# A minibinder against a serralysin C-terminal domain protein

The target is the peptidase M10 serralysin C-terminal domain-containing protein of Skermanella aerolata.

Target sequence: MLGGCLRDSVDIGQFSGIEKFTVGDATQLYFVGGALNAMVTGSNQADVLIFGSGNETFAGRGGADDFVIFSNSGDVDRIVGFNAAEDQVWGDIWFNSNGDPIANRSITEAGGETVVTTSSFAGEVLHELRIDAVGIPQDVFRDWGTYSG

Starting minibinder: QVAVILPEPDPGWLEGLSPEDREEFLRIWRELAEAARGNVPMTAEEVNELIVRFLNVLRKRFRRR

Predicted starting complex, target first:
């Protein structure tokens, strides 16, 4: 089995079932999350940080980062240090190819956080994202189908 | 400098994929894994293209409409 956790200047650690990943300031990071819980600190470059089915915490740091939601397994993810002026959040679980909603997305603010909850039309919670910022403009949360890199 | 970090493949990613899509997923995955190991030099733009192709194959499993 090839695990795919390959590093060139990253620090890998495991604490009580949580894996930690870091990269240097100038190393642009492409991170694809899996089933394990992870804490990821990106670089000062434009990182692409993709949430998997595990509970992940991403710190993009500087740069115009892309945070991508593909998993709908009921996982809880976090973004810390979010910069609404340059960062974007892309969800493939919100809209179909026609731009029609395929889930209920709720964006609320509580306790100094923005909470983005995605639920099926039947009420099952598919994904929860917590961002340690408030006042995030709605156009930060985009349809993955419009992503161009 | 670009770093690519990949997880263990999620078994659920392959569920519902046609044999052709499964084979394409595995091919892209191997390319990404080689880039992550530094065995194939790639620019950030080339890595981004592979990531986009990878996620677009995974989208077929989710059947976004």
């Amino acid at each position: 089995m090839l695990g795919g956790c390959l590093r060139d200047s990253v620090d890998i650690g495991q604490f009580s079932g949580i894996e930690k990943f870091t990269v240097g300031d100038a190393t642009q990071l492409y991170f694809v999350g899996g089933a394990l819980n992870a804490m990821v600190t990106g670089s000062n470059q434009a990182d692409v940080l993709i949430f998997g089915s595990g509970n992940e915490t991403f710190a993009g740091r500087g740069g115009a980062d892309d945070f991508v939601i593909f998993s709908n397994s009921g996982d809880v993810d976090r973004i810390v240090g979010f910069n609404a002026a340059e960062d974007q959040v892309w969800g493939d679980i919100w809209f179909n190819s026609n731009g029609d909603p395929i889930a209920n997305r709720s964006i609320t603010e509580a306790g100094g956080e923005t909470v983005v909850t995605t639920s099926s039309f039947a009420g099952e919670v598919l994904h929860e994202l917590r961002i340690d910022a408030v006042g995030i403009p709605q156009d930060v949360f985009r349809d993955w189908g419009t992503y161009s890199g | 400098q670009v770093a690519v970090i990949l997880p263990e493949p999620d078994p659920g990613w392959l569920e519902g994929l046609s044999p052709e899509d499964r084979e394409e997923f595995l091919r892209i995955w191997r390319e990404l894994a080689e880039a992550a190991r530094g065995n194939v030099p790639m620019t950030a733009e080339e890595v981004n293209e592979l990531i986009v192709r990878f996620l677009n194959v995974l989208r077929k499993r989710f059947r976004r409409r």

All structures and binding changes described here are computed predictions, not laboratory measurements.

## The second helix and the target's aromatic surface

Round 1 makes the swap N48R in the binder's second helix, where Asn48 rests against target Tyr30 and hydrogen-bonds to target Tyr147. The swap is predicted to disfavor complex formation, so the starting design remains the running best. Arginine reaches target Tyr30 and Gly149, but the Tyr147 bond disappears, as does one from binder Ala44's backbone to Tyr30. The longer side chain probably fits this polar arrangement poorly.

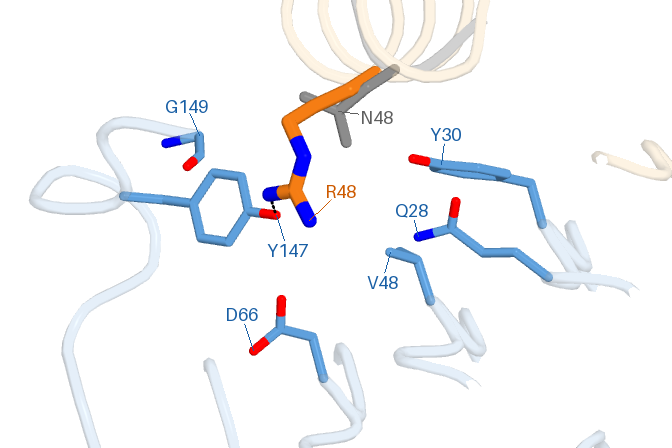
N48R near target Tyr30, Tyr147 and Gly149, with the old side chain gray, the new one orange and target residues blue. Here and below, any dashes link polar atoms that lie close in one sampled model; a bond that most other predictions lack is treated as absent in the text.

Round 2 tries R59H farther along the helix, where Arg59 touches target Phe70 and forms a salt bridge with target Asp92. Predicted binding rises, and the swap is kept. In a shifted pose, histidine hydrogen-bonds to the target's Asp92 side chain and the backbone of Asp92 and Phe95, and meets Asn96 and Ser97. Its compact polar ring may suit this loop, though new contacts elsewhere, including binder Phe54 with target Val32, could contribute.

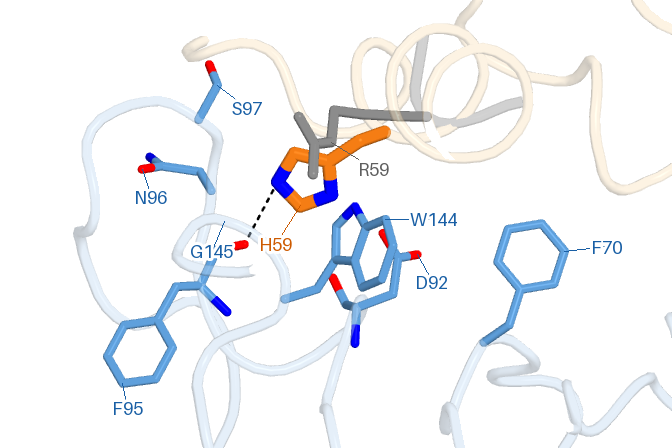
R59H beside target Phe70, Asp92, Phe95 and Asn96.

Round 3 tests N48W, with Asn48 now touching and hydrogen-bonding to target Tyr30. The variant is expected to bind less strongly than the running best. Tryptophan spreads across target Tyr30, Val48, Trp144 and Tyr147, hydrogen-bonding to the last, but the pose moves and binder Pro7 leaves target Val32 through Gly34. Accommodating the large ring seems to cost contacts elsewhere.

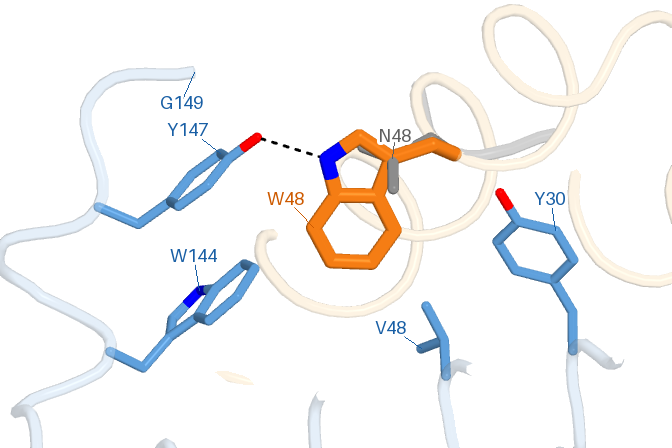
N48W among target Tyr30, Val48, Trp144 and Tyr147.

Round 4 combines L55E and N56Y in mid-helix. Leu55 lies against target Ile50, Phe70 and Trp144, and binder Asn56 hydrogen-bonds to that tryptophan. In the prediction, the pair strongly disfavors complex formation. The binder shifts, glutamate bonds to target Tyr30, and the new tyrosine finds no lasting partner. A charge probably suits the hydrophobic patch badly, although either swap could be responsible.

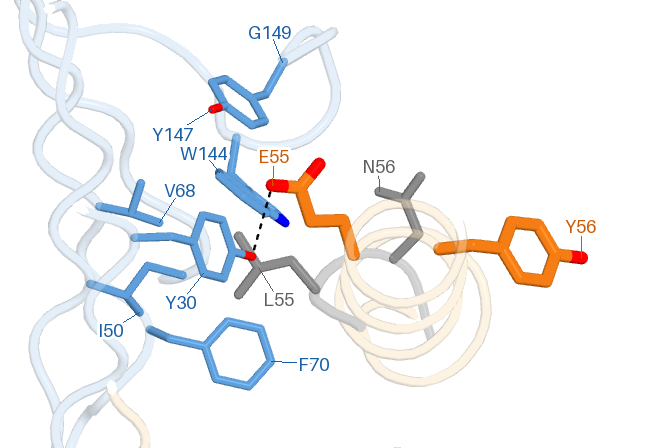
L55E and N56Y with target Tyr30, Ile50, Phe70 and Trp144.

Round 5 makes R61V near the helix's end. Arg61 touches target Phe70, hydrogen-bonds to its backbone and pairs with target Asp92's negative charge. Computed binding drops sharply. The pose changes, and valine makes no consistent contact. Short and nonpolar, it can replace neither the hydrogen bond nor the salt bridge, which likely explains the loss.

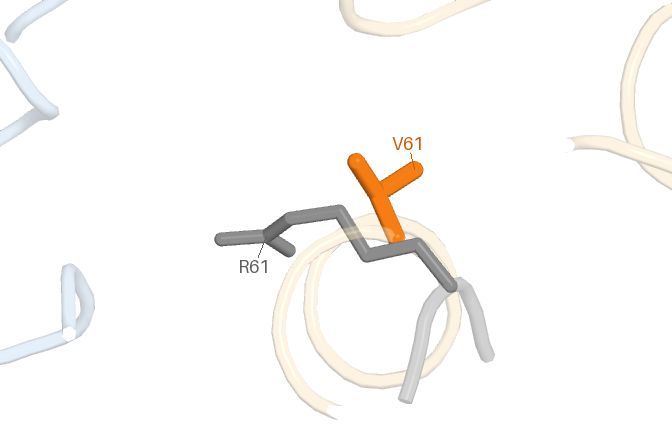
R61V, with the old binder laid onto the new pose and no target residue close enough to draw.

## The binder's strand and the adjoining loop

Round 6 pairs P7Y, just past the binder's strand, with F62I in the second helix. Pro7 touches target Val32, Gly33 and Gly34, while Phe62 meets target Asp92, Ile93, Asn96 and Ile102. The variant is predicted to bind about as strongly as the running best and is set aside. In an altered pose, tyrosine reaches target Glu19, Phe21 and Leu36 and gains a backbone hydrogen bond with Val32, while isoleucine loses steady contact. A gain and a loss may cancel.

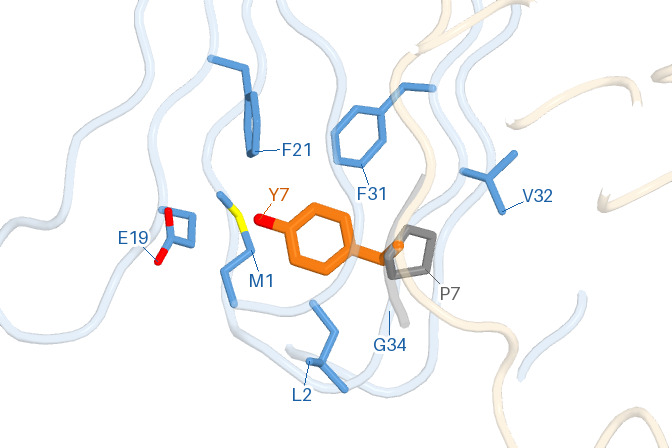
P7Y near target Glu19, Phe21, Val32 and Gly34.

Round 7 applies P7L alone, replacing the same proline beside target Val32 through Gly34. As modelled, it disfavors complex formation. Leucine also makes the backbone bond with target Val32 and adds contacts with target Leu2, Phe21 and Phe31. These apparent gains do not explain the result.

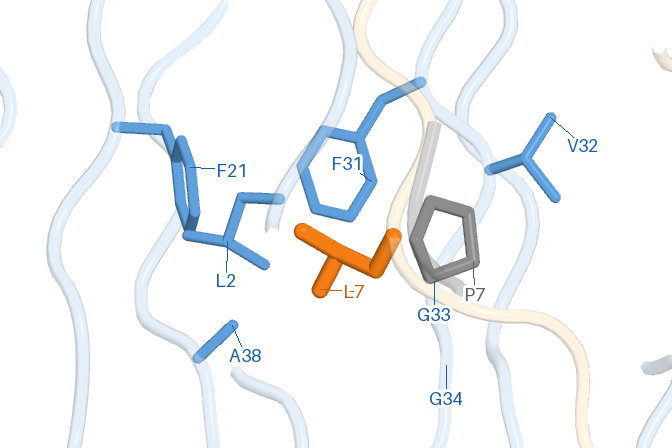
P7L with target Leu2, Phe21, Phe31 and Val32.

Round 8 joins V4M in the strand with W13I in the loop. Val4 only grazes target Gly3 and Tyr30, and Trp13 leans on target Phe70. Predicted binding falls steeply. Methionine touches target Tyr30 and isoleucine retains Phe70, but binder Pro7 trades target Val32 through Gly34 for Phe31. Loop rearrangement may be the cost, with neither swap singled out.

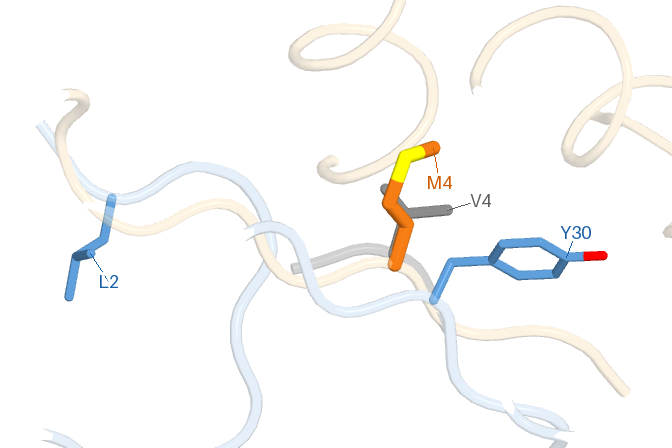
V4M beside target Leu2 and Tyr30.

Round 9 tests P7G, removing the ring that lies along target Val32 through Gly34. The variant is computed to bind more strongly than the running best and takes its place. Glycine's only contact is a backbone hydrogen bond with target Val32. Unlike proline, it has an amide hydrogen to donate, which plausibly extends the strand pairing. Leucine makes this bond too, so the side chain apparently matters as well.

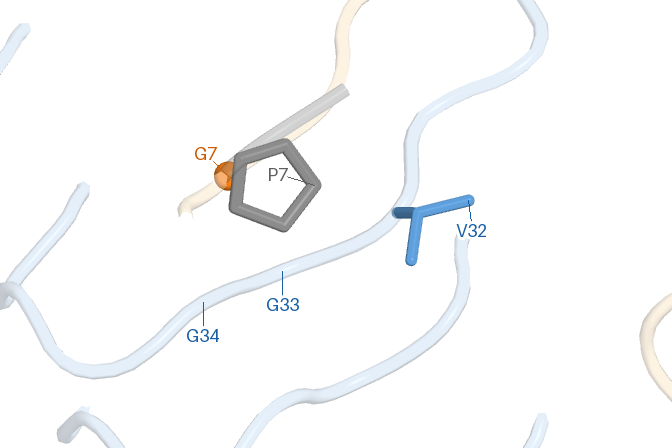
P7G alongside target Val32, Gly33 and Gly34.

Round 10 makes G12I at a loop position with no regular target partner. The swap is expected to leave complex formation essentially unaffected and is not retained. Isoleucine merely brushes target Ser53. Although hydrogen bonds appear elsewhere, this side chain probably sits too far out to matter.

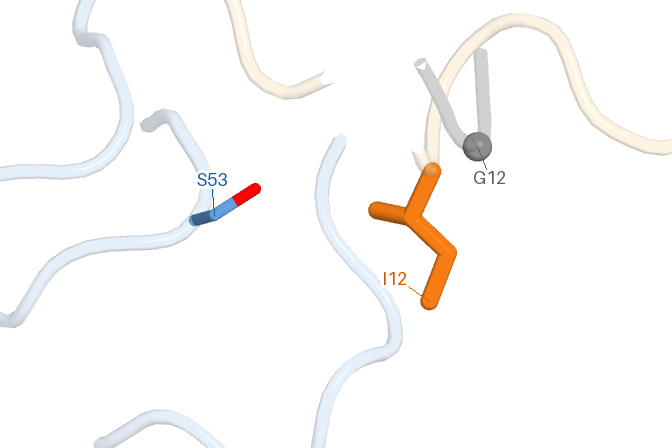
G12I near target Ser53.

## Hydrophobic contacts of the strand and helix

Round 11 combines I5K and I51D. In the strand, Ile5 nestles against target Phe21, Leu29 and Phe31 and shares backbone bonds with target Tyr30 and Val32; in the second helix, Ile51 touches target Tyr30. Modelled binding drops sharply. No reliable bound arrangement emerges, so new contacts cannot be described. Burying charges at hydrophobic sites is a likely penalty, but each swap's share is unknown.

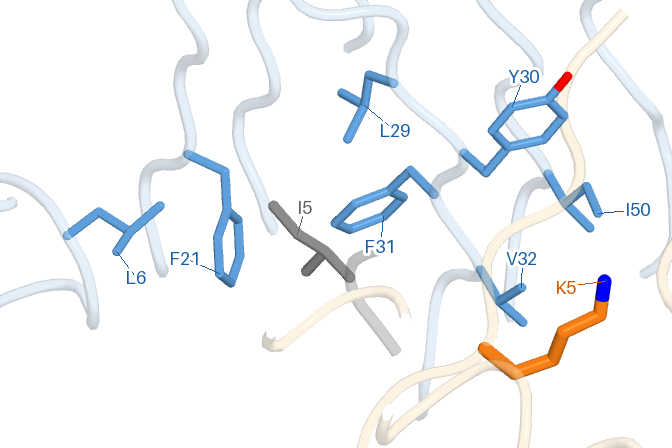
I5K, with the variant laid onto the earlier design's pose, near target Phe21, Leu29 and Phe31.

Round 12 tries L55Y, where the helix's leucine contacts target Ile50, Val68, Phe70 and Trp144. The variant is predicted to bind far less strongly than the running best. Tyrosine keeps the aromatic partners and reaches target Gly145 but leaves Ile50 and Val68, and binder Asn56 loses its bond to target Trp144. The patch seems to prefer leucine's branched shape to a longer, polar-tipped ring.

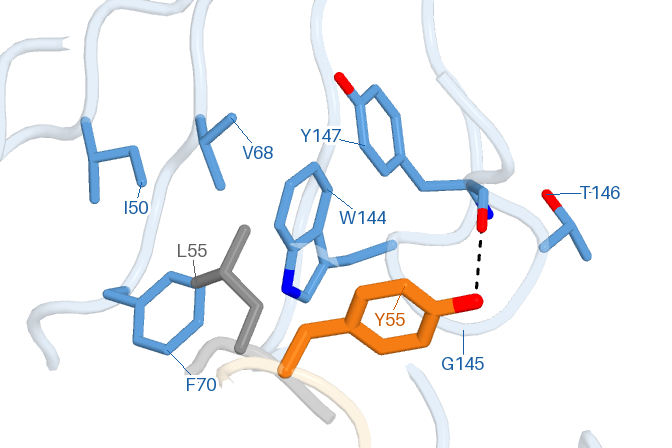
L55Y among target Ile50, Val68, Phe70 and Trp144.

Round 13 makes L6V in the strand, where Leu6 sits against target Val32. The change is computed to disfavor complex formation. Valine keeps that contact, the binder's loop gains bonds to target Ala35 and Ser53, and binder Phe62 leaves target Asp92. The contacts offer no clear explanation.

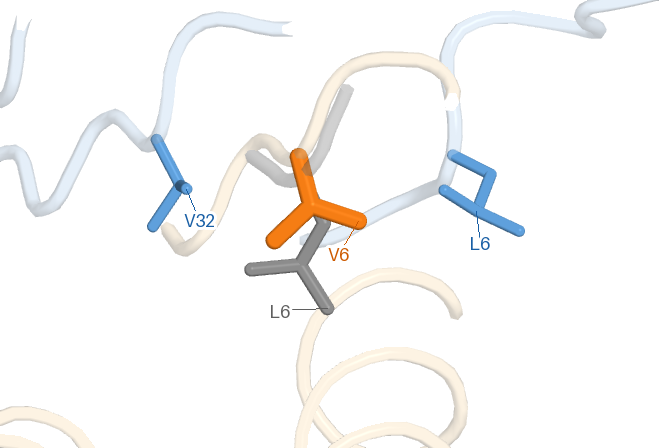
The binder's L6V beside target Leu6 and Val32.

## The strand's flanks and the helix face

Round 14 brings together V2H and G7Q. Val2 touches target Tyr30, and Gly7 has its backbone bond with target Val32. Predicted binding rises, and both swaps carry forward. Histidine contacts target Gln28 as well as Tyr30. Glutamine preserves the Val32 bond, lies against target Phe21 and Phe31, and hydrogen-bonds to target Glu19 and the backbone of Gly34 and Asn37. Binder Glu8 also gains a backbone bond with target Ala35. Glutamine's amide may satisfy polar groups that leucine cannot, though its contribution is not separated from histidine's.

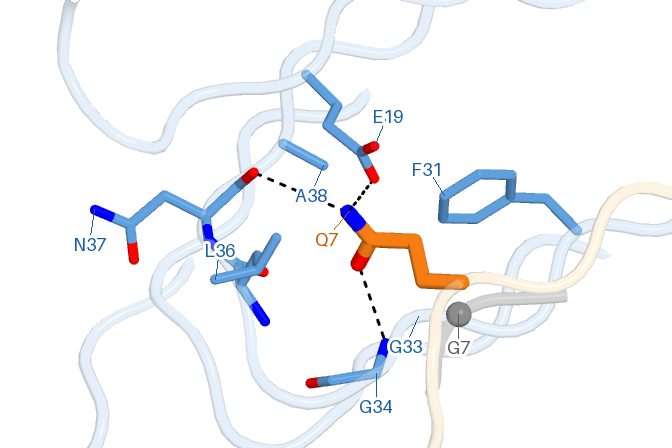
G7Q with target Glu19, Phe31, Gly34 and Asn37.

Round 15 tests N48K with F54Y in the second helix. Asn48 now hydrogen-bonds to target Tyr147, and Phe54 touches target Val32 and Phe70. The variant is expected to bind less strongly than the running best. Lysine meets target Tyr30, Tyr147 and Gly149 without the hydrogen bond, while tyrosine loses Phe70. Either could matter, though the result fits a preference for a small residue at binder position 48.

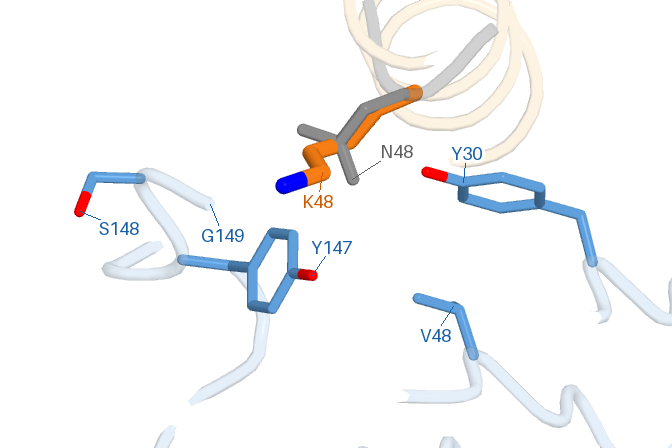
N48K near target Tyr30, Tyr147 and Gly149.

Round 16 introduces H2P and Q7P. His2 touches target Gln28 and Tyr30, while Gln7 bonds to target Glu19, Val32, Gly34 and Asn37. The pair is predicted to strongly disfavor complex formation. Pro2 keeps histidine's neighbors, but Pro7 loses glutamine's hydrogen bonds. As the pose shifts, binder Gln1 and Glu8 lose their backbone bonds with target Gln28 and Ala35, respectively. Together the prolines probably fray the strand pairing at both ends.

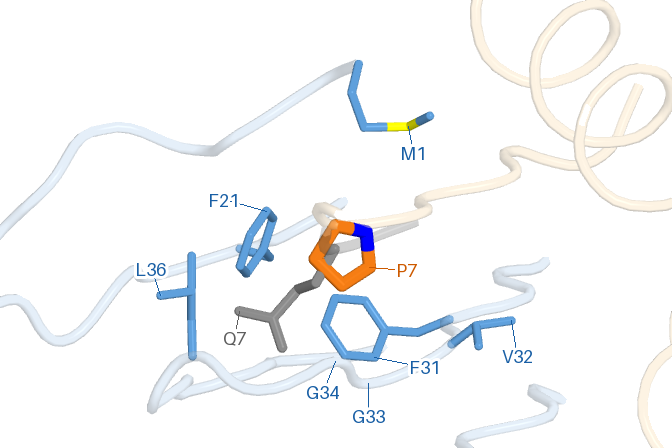
Q7P beside target Phe21, Val32, Gly33 and Gly34.

Round 17 makes Q1N at the binder's amino terminus, where Gln1 touches and hydrogen-bonds to target Thr27 and pairs with target Gln28's backbone. Computed binding stays about level, and Gln1 is retained. The shorter asparagine keeps only the backbone bond, suggesting that the Thr27 contact is dispensable.

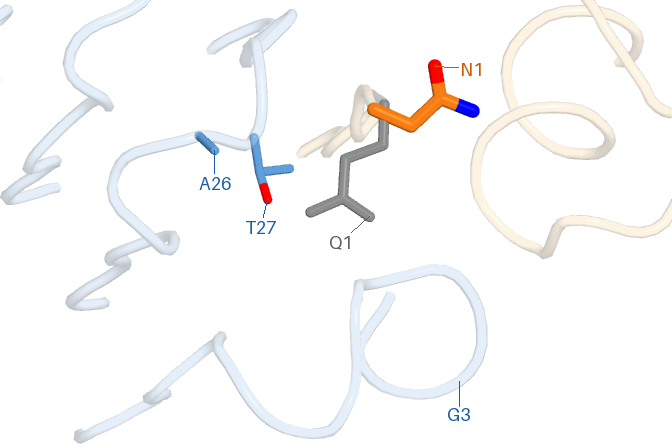
Q1N near target Ala26 and Thr27.

## The interface as a whole

The best design comes from round 14. It differs from the start by V2H, P7Q and R59H, and is predicted to bind far better, with a confidently modelled interface.

Final sequence: QHAVILQEPDPGWLEGLSPEDREEFLRIWRELAEAARGNVPMTAEEVNELIVRFLNVLHKRFRRR

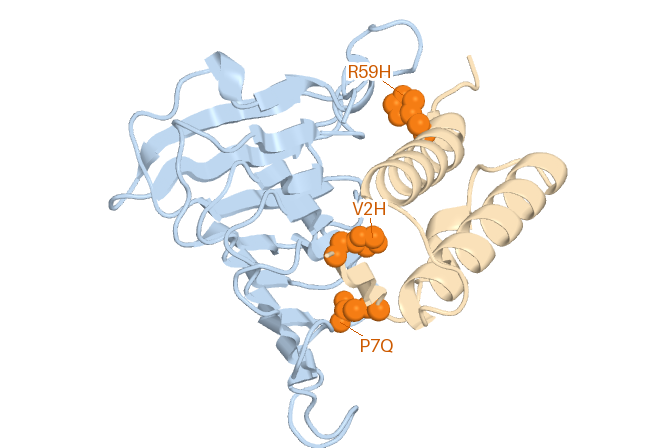
The final complex, with the target pale blue, the binder pale orange and side chains that differ from the start as orange spheres.

The predictions favor a binder strand whose backbone pairs with target Gln28 through Val32, with hydrophobic Ile5 and Leu6 on the binder's side. Binder position 7 appears to want a free backbone amide, with either no side chain or, alongside His2, a glutamine reaching target Glu19 and nearby backbone groups.

On the binder's second helix, they favor small, polar Asn48 near target Tyr30 and Tyr147, and aliphatic Leu55 against target Phe70 and Trp144. Around target Asp92, they favor hydrogen bonding from binder His59 and positive charge from binder Arg61. They argue against long or bulky residues at position 48, tyrosine at 55, valine at 6 or 61, leucine at 7, prolines at both ends of the strand and, on the evidence of paired swaps, charges at positions 5, 51 and 55.